A binder at this site must fit a helical surface and neighboring loops at once, covering exposed hydrophobic side chains while finding partners for the charges and backbone groups among them. The target was a bacterial RelE/ParE family toxin from a type II toxin-antitoxin system, and the binder was a nanobody.

Target sequence: MQWRVAETRKVEKQLRRLPKNIQLIYRGLCDDIEQGGPTPFGWDSRPLKGYEDHYRITLAKKYRVIIHVVSPSIIVVKVAHRKDVYR

Starting nanobody: EVQLVESGGGLVQPGGSLRLSCAASGFDVDLYAMAWFRQAPGKEREGVSGITSYGDFTYYADSVKGRFTISSDNAKNTVYLQMNSLRPEDTAVYYCARSSSYRSRGLRPEDWAYWGKGTLVTVSS

Predicted structure:
């Protein structure tokens, strides 16, 4: 099954504000999601409490990626530092 | 220039412990997946343990789960392998490896780009 990652315009803006190294690691995550789905090997991906078909993925310990699974699409709906991700 | 230098190998009795170190230079260990591999005489190089960027995820070959622990110290730019409850079958040259990309990798040697020269671990009475 081939997964496709999509980003909202809000997320594109969020990504540009992140440190460059975090942006690079994020792109690696997206590549692994496209191969392995919403819980790809090597990433700490957990169901988002209170939401169906949503996952929270840890990025470089302090950042979070929120995704919404609409098979075969994975929609990235938020990327932020953990302190800001639920705002 | 990427360099990886392993140390900490030696001779140890069965049941003993050793800690291997992989000192990295030319890159920040936080940014890349890192792994330990080993090669016993007459055998193919096999994966032992891996750690992904920033230590977000660690994983182990079944043969070493519960006995070995991979970790990193970002201040020293070093990756460690703590080996406990050592057995004669753990005898091998142990290698540190770094991935070529920011993606996670498994324990297949062909998926890894940069290698150290290795450190010998001998487990024998």
């Amino acid at each position: 099954m081939q997964w496709r990652v999509a980003e909202t315009r809000k997320v594109e803006k969020q990504l540009r504000r992140l440190p460059k190294n975090i942006q690079l690691i994020y792109r690696g995550l997206c590549d692994d999601i496209e191969q392995g789905g919403p819980t790809p090997f090597g990433w700490d991906s957990r169901p988002l409490k209170g939401y169906e078909d949503h996952y929270r993925i840890t990025l470089a310990k302090k950042y979070r990626v929120i995704i919404h699974v609409v098979s075969p699409s994975i929609i990235v709906v938020k990327v932020a530092h953990r302190k800001d991700v639920y705002r | 220039e990427v360099q990886l230098v392993e140390s900490g190998g030696g001779l140890v009795q069965p049941g003993g412990s050793l800690r291997l170190s992989c000192a990295a230079s030319g890159f920040d260990v936080d940014l890349y997946a890192m792994a330990w591999f080993r090669q016993a005489p007459g055998k193919e190089r096999e994966g032992v343990s891996g750690i992904t960027s920033y230590g977000d995820f660690t994983y182990y070959a079944d043969s070493v789960k519960g006995r070995f622990t991979i970790s990193s110290d970002n201040a020293k730019n070093t990756v460690y392998l703590q080996m406990n409850s050592l057995r004669p079958e753990d005898t091998a040259v142990y290698y540190c490896a770094r991935s070529s990309s920011y993606r996670s990798r498994g324990l297949r040697p062909e998926d890894w780009a940069y290698w150290g020269k290795g450190t010998l671990v001998t487990v024998s009475s």

All structures and binding outcomes here were predicted by computer, and none was measured in a laboratory. Residues are numbered sequentially along each chain, without an antibody numbering scheme. Each step edited the nanobody's binding loops (CDR1 to CDR3) and was compared with the reference, the best design up to that point.

Step 1 changed glycine 55 to arginine, tyrosine 102 to histidine and serine 104 to arginine. Gly55 had grazed target Lys61, Tyr102 had rested on target Leu24 and Ile25, and Ser104 had hydrogen-bonded to target Asp32 and the Phe41 backbone. The variant ranked worse. It could not be placed reliably on the target, perhaps because long arginines crowded sites that had held small residues.

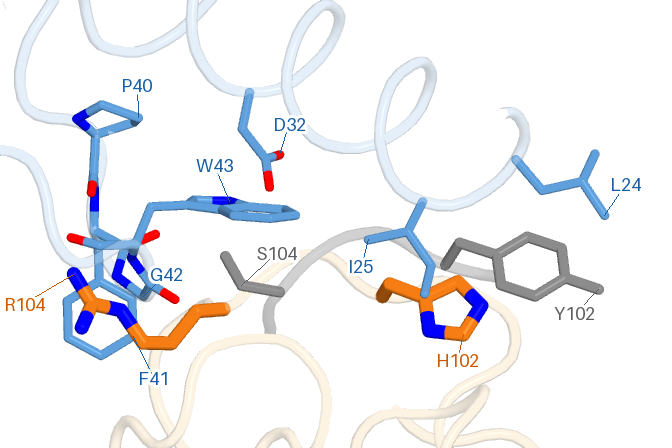
Tyrosine 102 to histidine and serine 104 to arginine, overlaid on the earlier pose near target Ile25 and Asp32, with old side chains gray, new ones orange and target residues blue. Each close-up shows one of several predicted models, with close polar atoms joined by dashes; some don't hold up in repeat predictions, and the text doesn't count them.

Step 2 combined threonine 52 to glycine, tyrosine 54 to phenylalanine and serine 104 to valine. Thr52 had touched target Gly42, while Tyr54 and Ser104 had hydrogen-bonded to target Asn21 and Asp32, respectively. The predicted effect was negative, and no dependable pose emerged. Each edit removed a hydroxyl, so lost hydrogen bonds may have contributed.

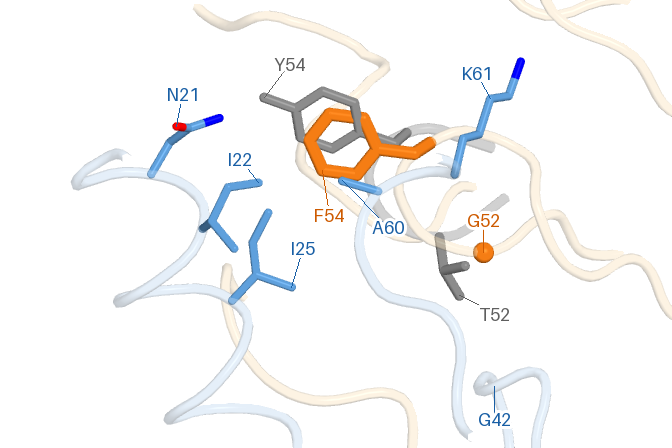
Tyrosine 54 to phenylalanine and threonine 52 to glycine, near target Asn21, Ile25 and Gly42.

In step 3 the edits were methionine 34 to leucine, threonine 52 to glutamine and tyrosine 102 to phenylalanine. Met34 had made no steady contact, whereas Thr52 had met target Gly42 and Tyr102 the target's Leu24 and Ile25. This design was expected to be a weaker binder. Its placement was uncertain, leaving the cause unexplained.

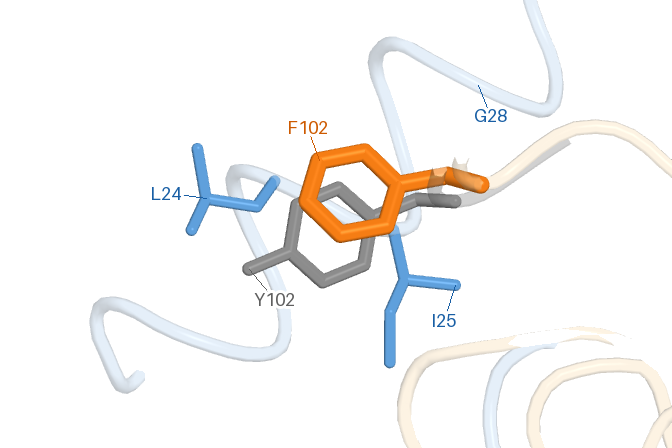
Tyrosine 102 to phenylalanine, beside target Leu24, Ile25 and Gly28.

Step 4 made a single edit in CDR2, glycine 55 to serine, where the glycine had brushed target Lys61. It ranked worse, with no trustworthy pose. Glycine permits backbone shapes that other residues resist, so the loop, with its existing neighbors, may have had trouble accommodating a side chain.

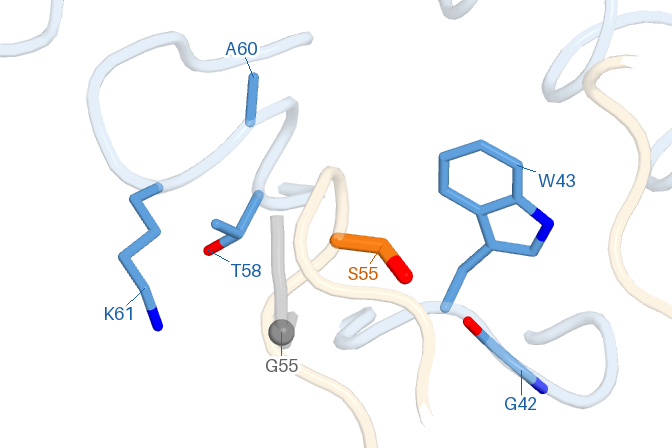
Glycine 55 to serine, overlaid on the earlier pose near target Trp43, Thr58 and Lys61.

Step 5 joined glycine 55 to serine with serine 53 to glycine and tyrosine 102 to serine. Gly55 had lain near target Lys61, Ser53 against target Ile25, and Tyr102 against target Leu24 and Ile25. The combination ranked far better and became the reference.

The nanobody shifted on the target. Ser55 now packed against target Trp43 and hydrogen-bonded to the backbone of target Asp44 and Thr58, while Gly53 only skimmed target Ala60 and Ser102 made no lasting contact. Binder Thr52 gained a hydrogen bond to the target's Gly42 backbone. Binder Leu31 moved from target Asn21 to Ile25, and binder Tyr54 exchanged its bond to target Asn21 and its packing on Ala60 for contact with Trp43.

The same serine had ranked worse alone, so its value depended on context. Flexibility at position 53, less bulk at 102, or both may have let CDR2 settle where a small hydroxyl could reach the target backbone.

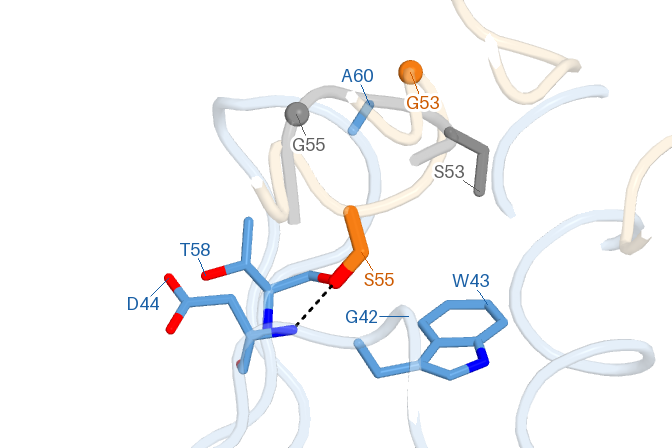
Glycine 55 to serine and serine 53 to glycine, with the old binder laid onto the new pose near target Trp43, Asp44 and Thr58.

Step 6 changed serine 55 to methionine and tyrosine 59 to phenylalanine. Ser55 had bonded to the target backbone, and Tyr59 had leaned on target Phe41. The predicted effect was strongly negative, and the pose became unreliable. Methionine is longer than serine and has no hydroxyl, a plausible cause, although the edit at 59 may have contributed.

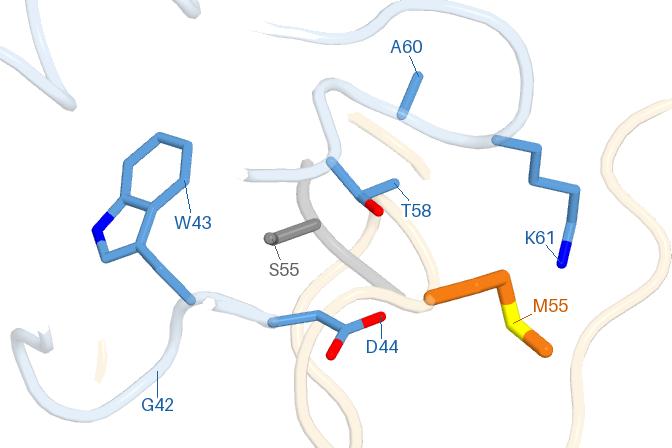
Serine 55 to methionine, overlaid on the earlier pose near target Trp43, Asp44 and Thr58.

Step 7 paired leucine 31 to isoleucine with serine 55 to histidine, at residues that had touched target Ile25 and Trp43, respectively. The variant was expected to be a much weaker binder and had no credible placement. Histidine can form hydrogen bonds, but its ring probably could not fit where serine had reached the backbone.

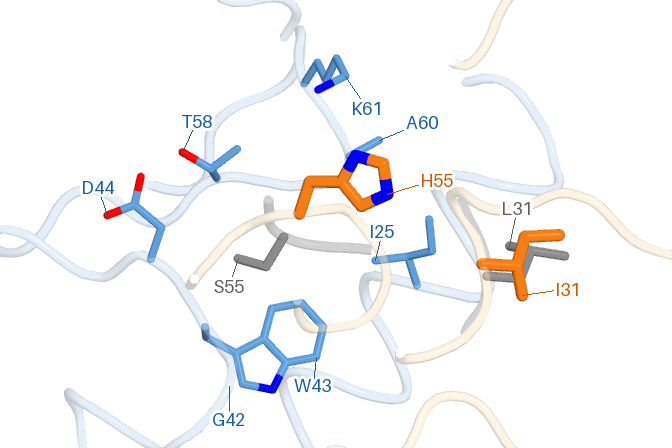
Serine 55 to histidine and leucine 31 to isoleucine, overlaid on the earlier pose near target Ile25 and Trp43.

Step 8 changed aspartate 30 to glutamate in CDR1, where the aspartate had scarcely reached target Ile25. The predicted effect was positive, and the edit was carried forward. Glu30 hydrogen-bonded to target Asn21 and packed against Ile25 and Ala60, although binder Arg105 lost a salt bridge to target Asp32. With the charge unchanged, the gain probably came from the reach of an extra methylene group.

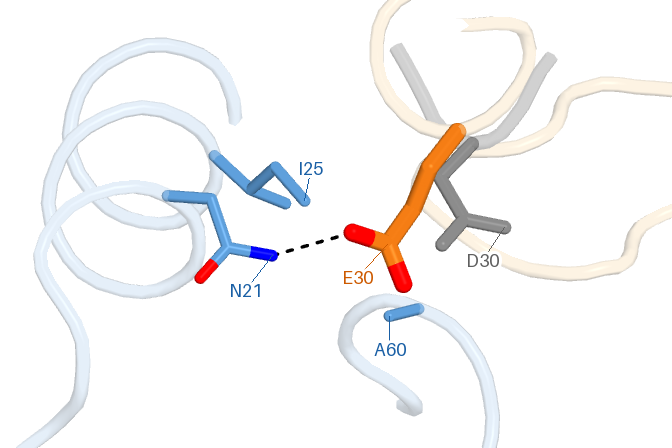
Aspartate 30 to glutamate, beside target Asn21, Ile25 and Ala60.

Step 9 introduced serine 55 to leucine and phenylalanine 57 to valine. Ser55 had bonded to target Asp44 and Thr58, and Phe57 had covered target Phe41, Gly42 and Trp43. The design ranked far worse, and its pose was unresolved. Leucine's side chain cannot hydrogen-bond, and valine covers less surface than an aromatic ring, so either could have been responsible.

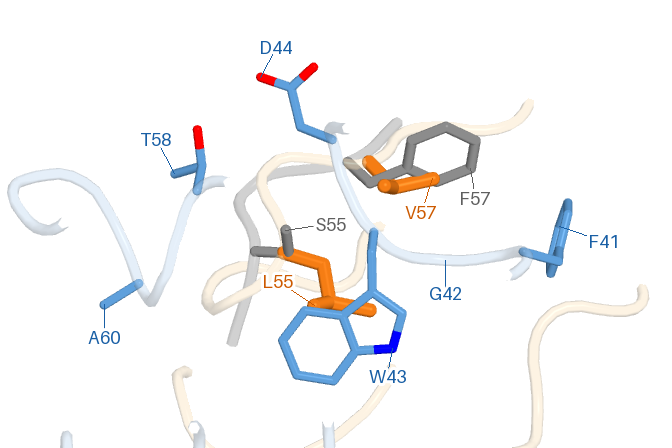
Serine 55 to leucine and phenylalanine 57 to valine, overlaid on the earlier pose near target Phe41 and Trp43.

Step 10 changed alanine 33 to serine and arginine 105 to lysine. Ala33 had lacked a steady contact, and Arg105 had only grazed target Phe41. The result was expected to be a stronger binder and became the reference. Lys105 packed against target Phe41 and hydrogen-bonded to its backbone, and binder Leu31 regained contact with target Asn21. Lysine's flexible carbon chain and terminal amine plausibly suited a ring beside a backbone carbonyl. Ser33 made no steady contact, but may have helped indirectly.

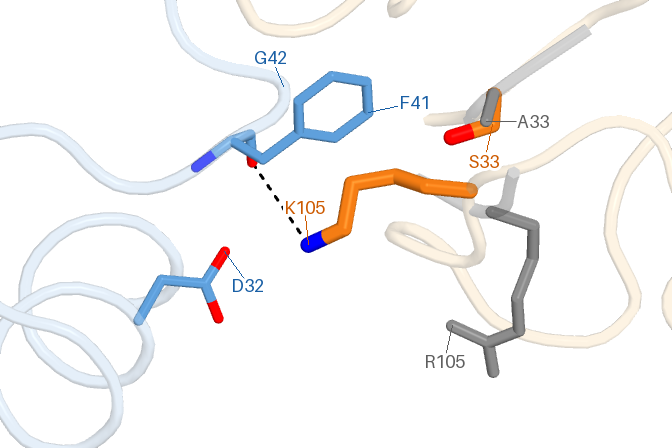
Arginine 105 to lysine and alanine 33 to serine, with target Asp32, Phe41 and Gly42.

Step 11 combined tyrosine 54 to histidine, tyrosine 59 to histidine and lysine 105 to methionine. Tyr54 had lain against target Ile25 and Trp43, and the other two against target Phe41. The predicted effect was strongly negative, with no clear binding arrangement. Smaller, more polar rings may have covered these hydrophobic residues poorly, and methionine lacked lysine's hydrogen-bonding amine.

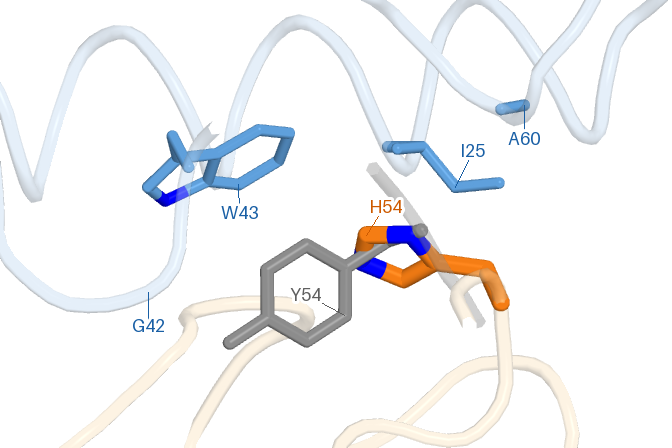
Tyrosine 54 to histidine, near target Ile25, Trp43 and Ala60.

Step 12 changed arginine 103 to threonine in CDR3. The arginine had rested on the target helix at Gly28 and Asp32, forming a salt bridge with the latter. The variant ranked worse. Thr103 hardly reached target Asp32, and binder Leu31 lost contact with target Asn21. A short, neutral side chain apparently could replace neither the packing nor the charge pair.

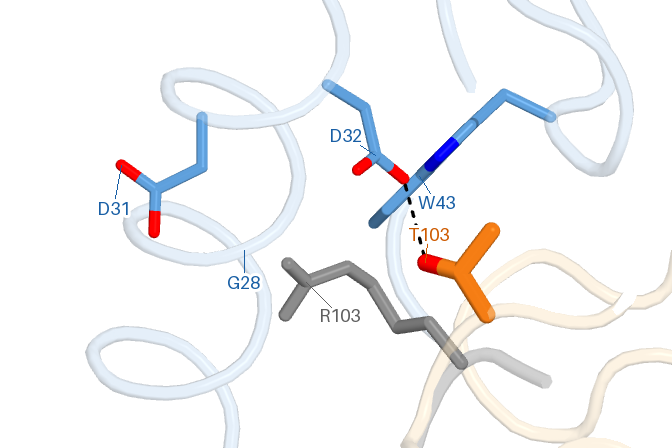
Arginine 103 to threonine, beside target Gly28, Asp31 and Asp32.

Step 13 altered the same contact with target Gly28 and Asp32 by changing arginine 103 to lysine. This design was expected to be a weaker binder. Lys103 kept the salt bridge and packing with target Asp32 but no longer covered Gly28. Charge alone therefore seemed insufficient, and arginine's broad, flat end may better fill the space above a helical glycine.

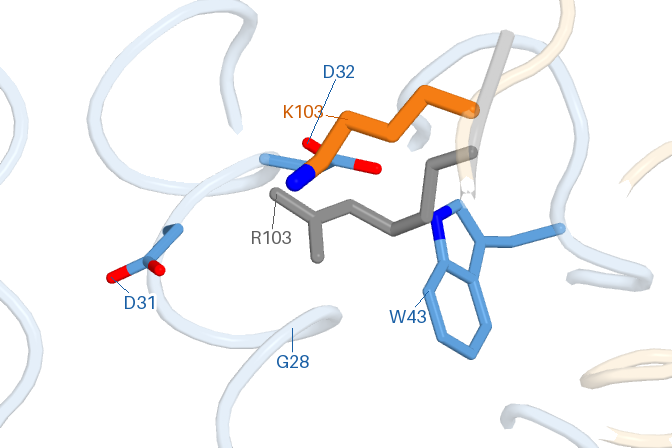
Arginine 103 to lysine, beside target Gly28, Asp31 and Asp32.

Step 14 brought together serine 55 to phenylalanine, phenylalanine 57 to methionine and arginine 103 to lysine. Ser55 and Phe57 had both touched target Trp43, and Arg103 had paired with target Asp32. The variant ranked far worse and could not be positioned with confidence. The drop exceeded that for Lys103 alone, implicating the CDR2 edits, possibly through crowding at 55.

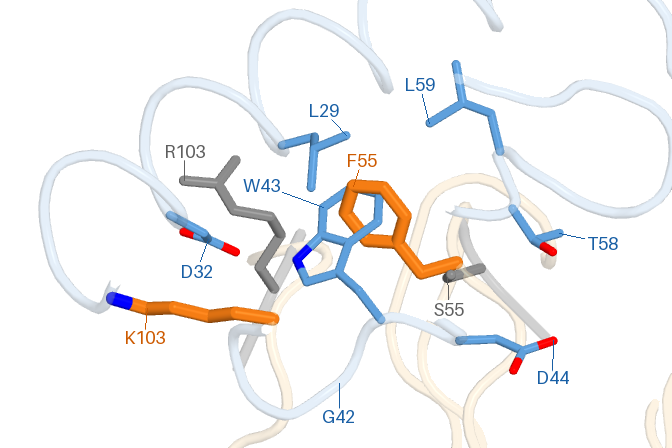
Serine 55 to phenylalanine and arginine 103 to lysine, overlaid on the earlier pose near target Asp32 and Trp43.

Step 15 changed threonine 52 to valine and serine 55 to aspartate. Both old residues had hydrogen-bonded to the target backbone, Thr52 at Gly42 and Ser55 at Asp44 and Thr58. A much weaker binder was expected, and no reliable pose appeared. Neither valine nor ionized aspartate has a side-chain hydrogen-bond donor, which may have mattered despite their modest size.

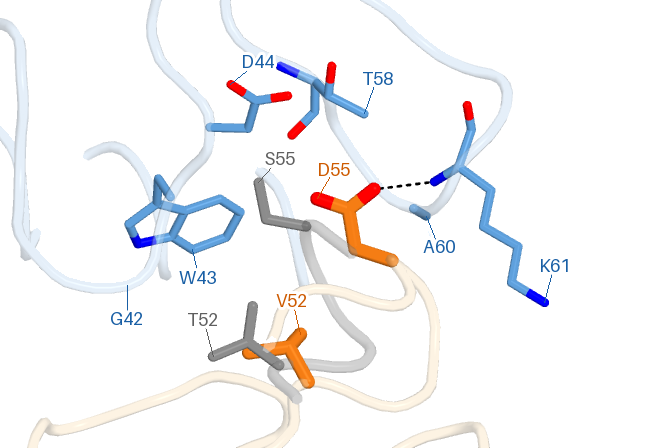
Serine 55 to aspartate and threonine 52 to valine, near target Gly42, Asp44 and Thr58.

Step 16 comprised leucine 31 to isoleucine, threonine 52 to alanine and tyrosine 59 to phenylalanine. On the target, Leu31 had touched Asn21 and Ile25, Thr52 had bonded to Gly42, and Tyr59 had met Phe41. The design ranked far worse, its placement in doubt. Loss of the threonine hydroxyl was a reasonable suspect, but none of these edits was tested alone.

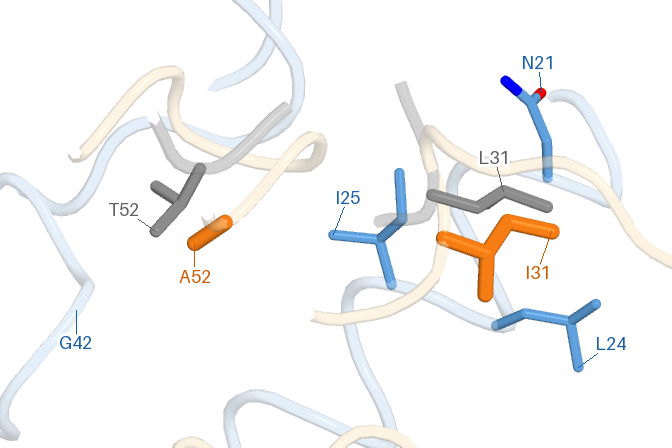
Leucine 31 to isoleucine and threonine 52 to alanine, near target Asn21, Ile25 and Gly42.

Step 17 changed threonine 52 to proline and aspartate 56 to asparagine. Thr52 had bonded to target Gly42, and Asp56 had formed a salt bridge with target Lys61. The predicted effect was strongly negative, without a dependable pose. Proline may have distorted CDR2, while neutral asparagine could not preserve the charge pair.

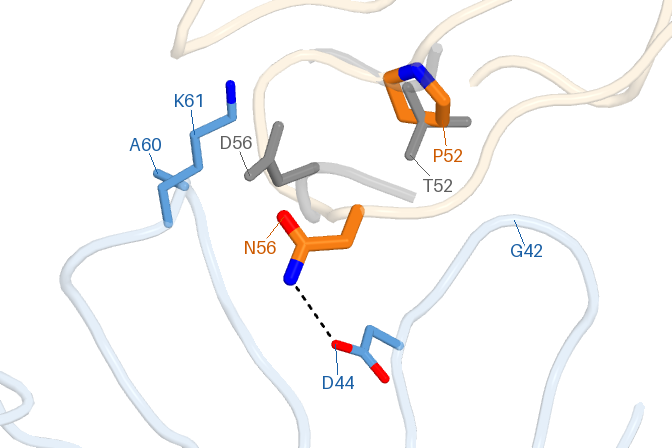
Aspartate 56 to asparagine and threonine 52 to proline, near target Gly42 and Lys61.

Step 18 paired threonine 52 to tyrosine with tyrosine 54 to histidine. Thr52 had sat against target Gly42, and Tyr54 against target Ile25 and Trp43. The variant was expected to be a far weaker binder, and its orientation was uncertain. A large ring at 52 may have blocked close approach, while histidine offered less hydrophobic surface.

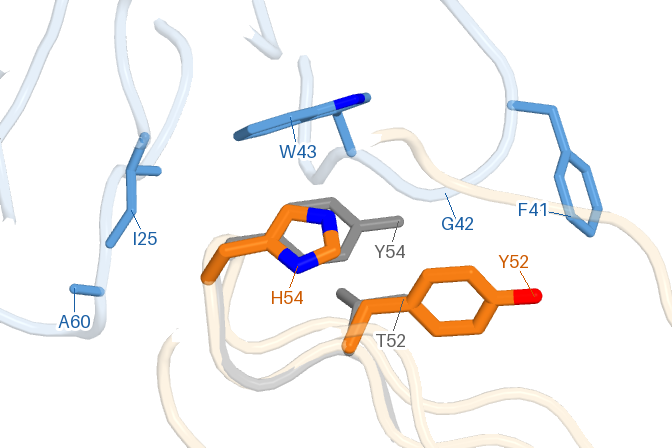
Tyrosine 54 to histidine and threonine 52 to tyrosine, near target Ile25, Gly42 and Trp43.

Step 19 changed glutamate 30 to aspartate and threonine 52 to aspartate. Glu30 had hydrogen-bonded to target Asn21, and Thr52 to target Gly42. The pair ranked far worse and gave no convincing pose. Asp30 had been tolerated in an earlier reference, so much of the penalty probably came from placing a carboxylate at 52, against the target backbone.

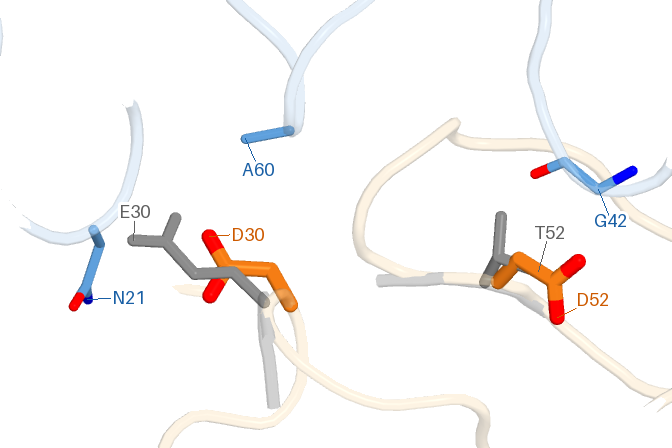
Glutamate 30 to aspartate and threonine 52 to aspartate, overlaid on the earlier pose near target Asn21, Gly42 and Ala60.

The best design was the reference from step 10, which ranked far better than the start and had a confidently predicted interface. It carried Glu30, Ser33, Gly53, Ser55, Ser102 and Lys105.

Final nanobody: EVQLVESGGGLVQPGGSLRLSCAASGFDVELYSMAWFRQAPGKEREGVSGITGYSDFTYYADSVKGRFTISSDNAKNTVYLQMNSLRPEDTAVYYCARSSSSRSKGLRPEDWAYWGKGTLVTVSS

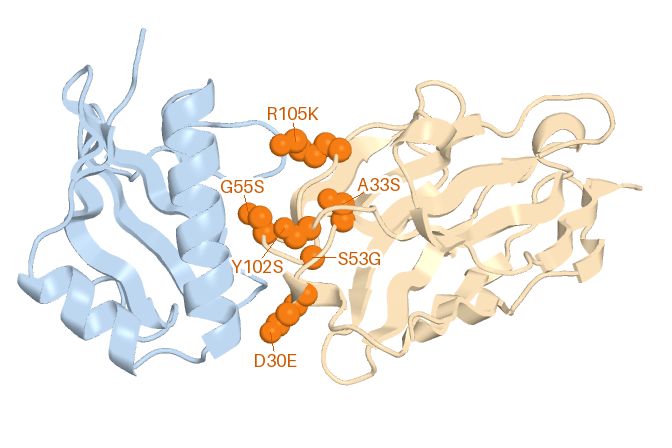
The final complex, with the target pale blue, the binder pale orange and side chains that differ from the start as orange spheres.

Overall, the predictions favored a binder whose CDR2 lay close to the target loop from Phe41 to Asp44. Small hydroxyl residues, Thr52 and Ser55, bonded to the target backbone, with Ser55 favored only once Gly53 and Ser102 accompanied it. The binder's aromatic Tyr54, Phe57 and Tyr59 together covered target Ile25, Phe41 and Trp43. Around them, binder Glu30 reached target Asn21, binder Asp56 and Arg103 paired with target Lys61 and Asp32, and binder Lys105 met target Phe41. Single edits supported the long side chains of glutamate at 30 and arginine at 103, while the other preferences rested on contacts and combined edits. The predictions disfavored replacing Arg103, even with lysine, and disfavored combinations that shrank the CDR2 aromatics or exchanged the small hydroxyl residues at 52 and 55 for bulky, nonpolar or acidic ones.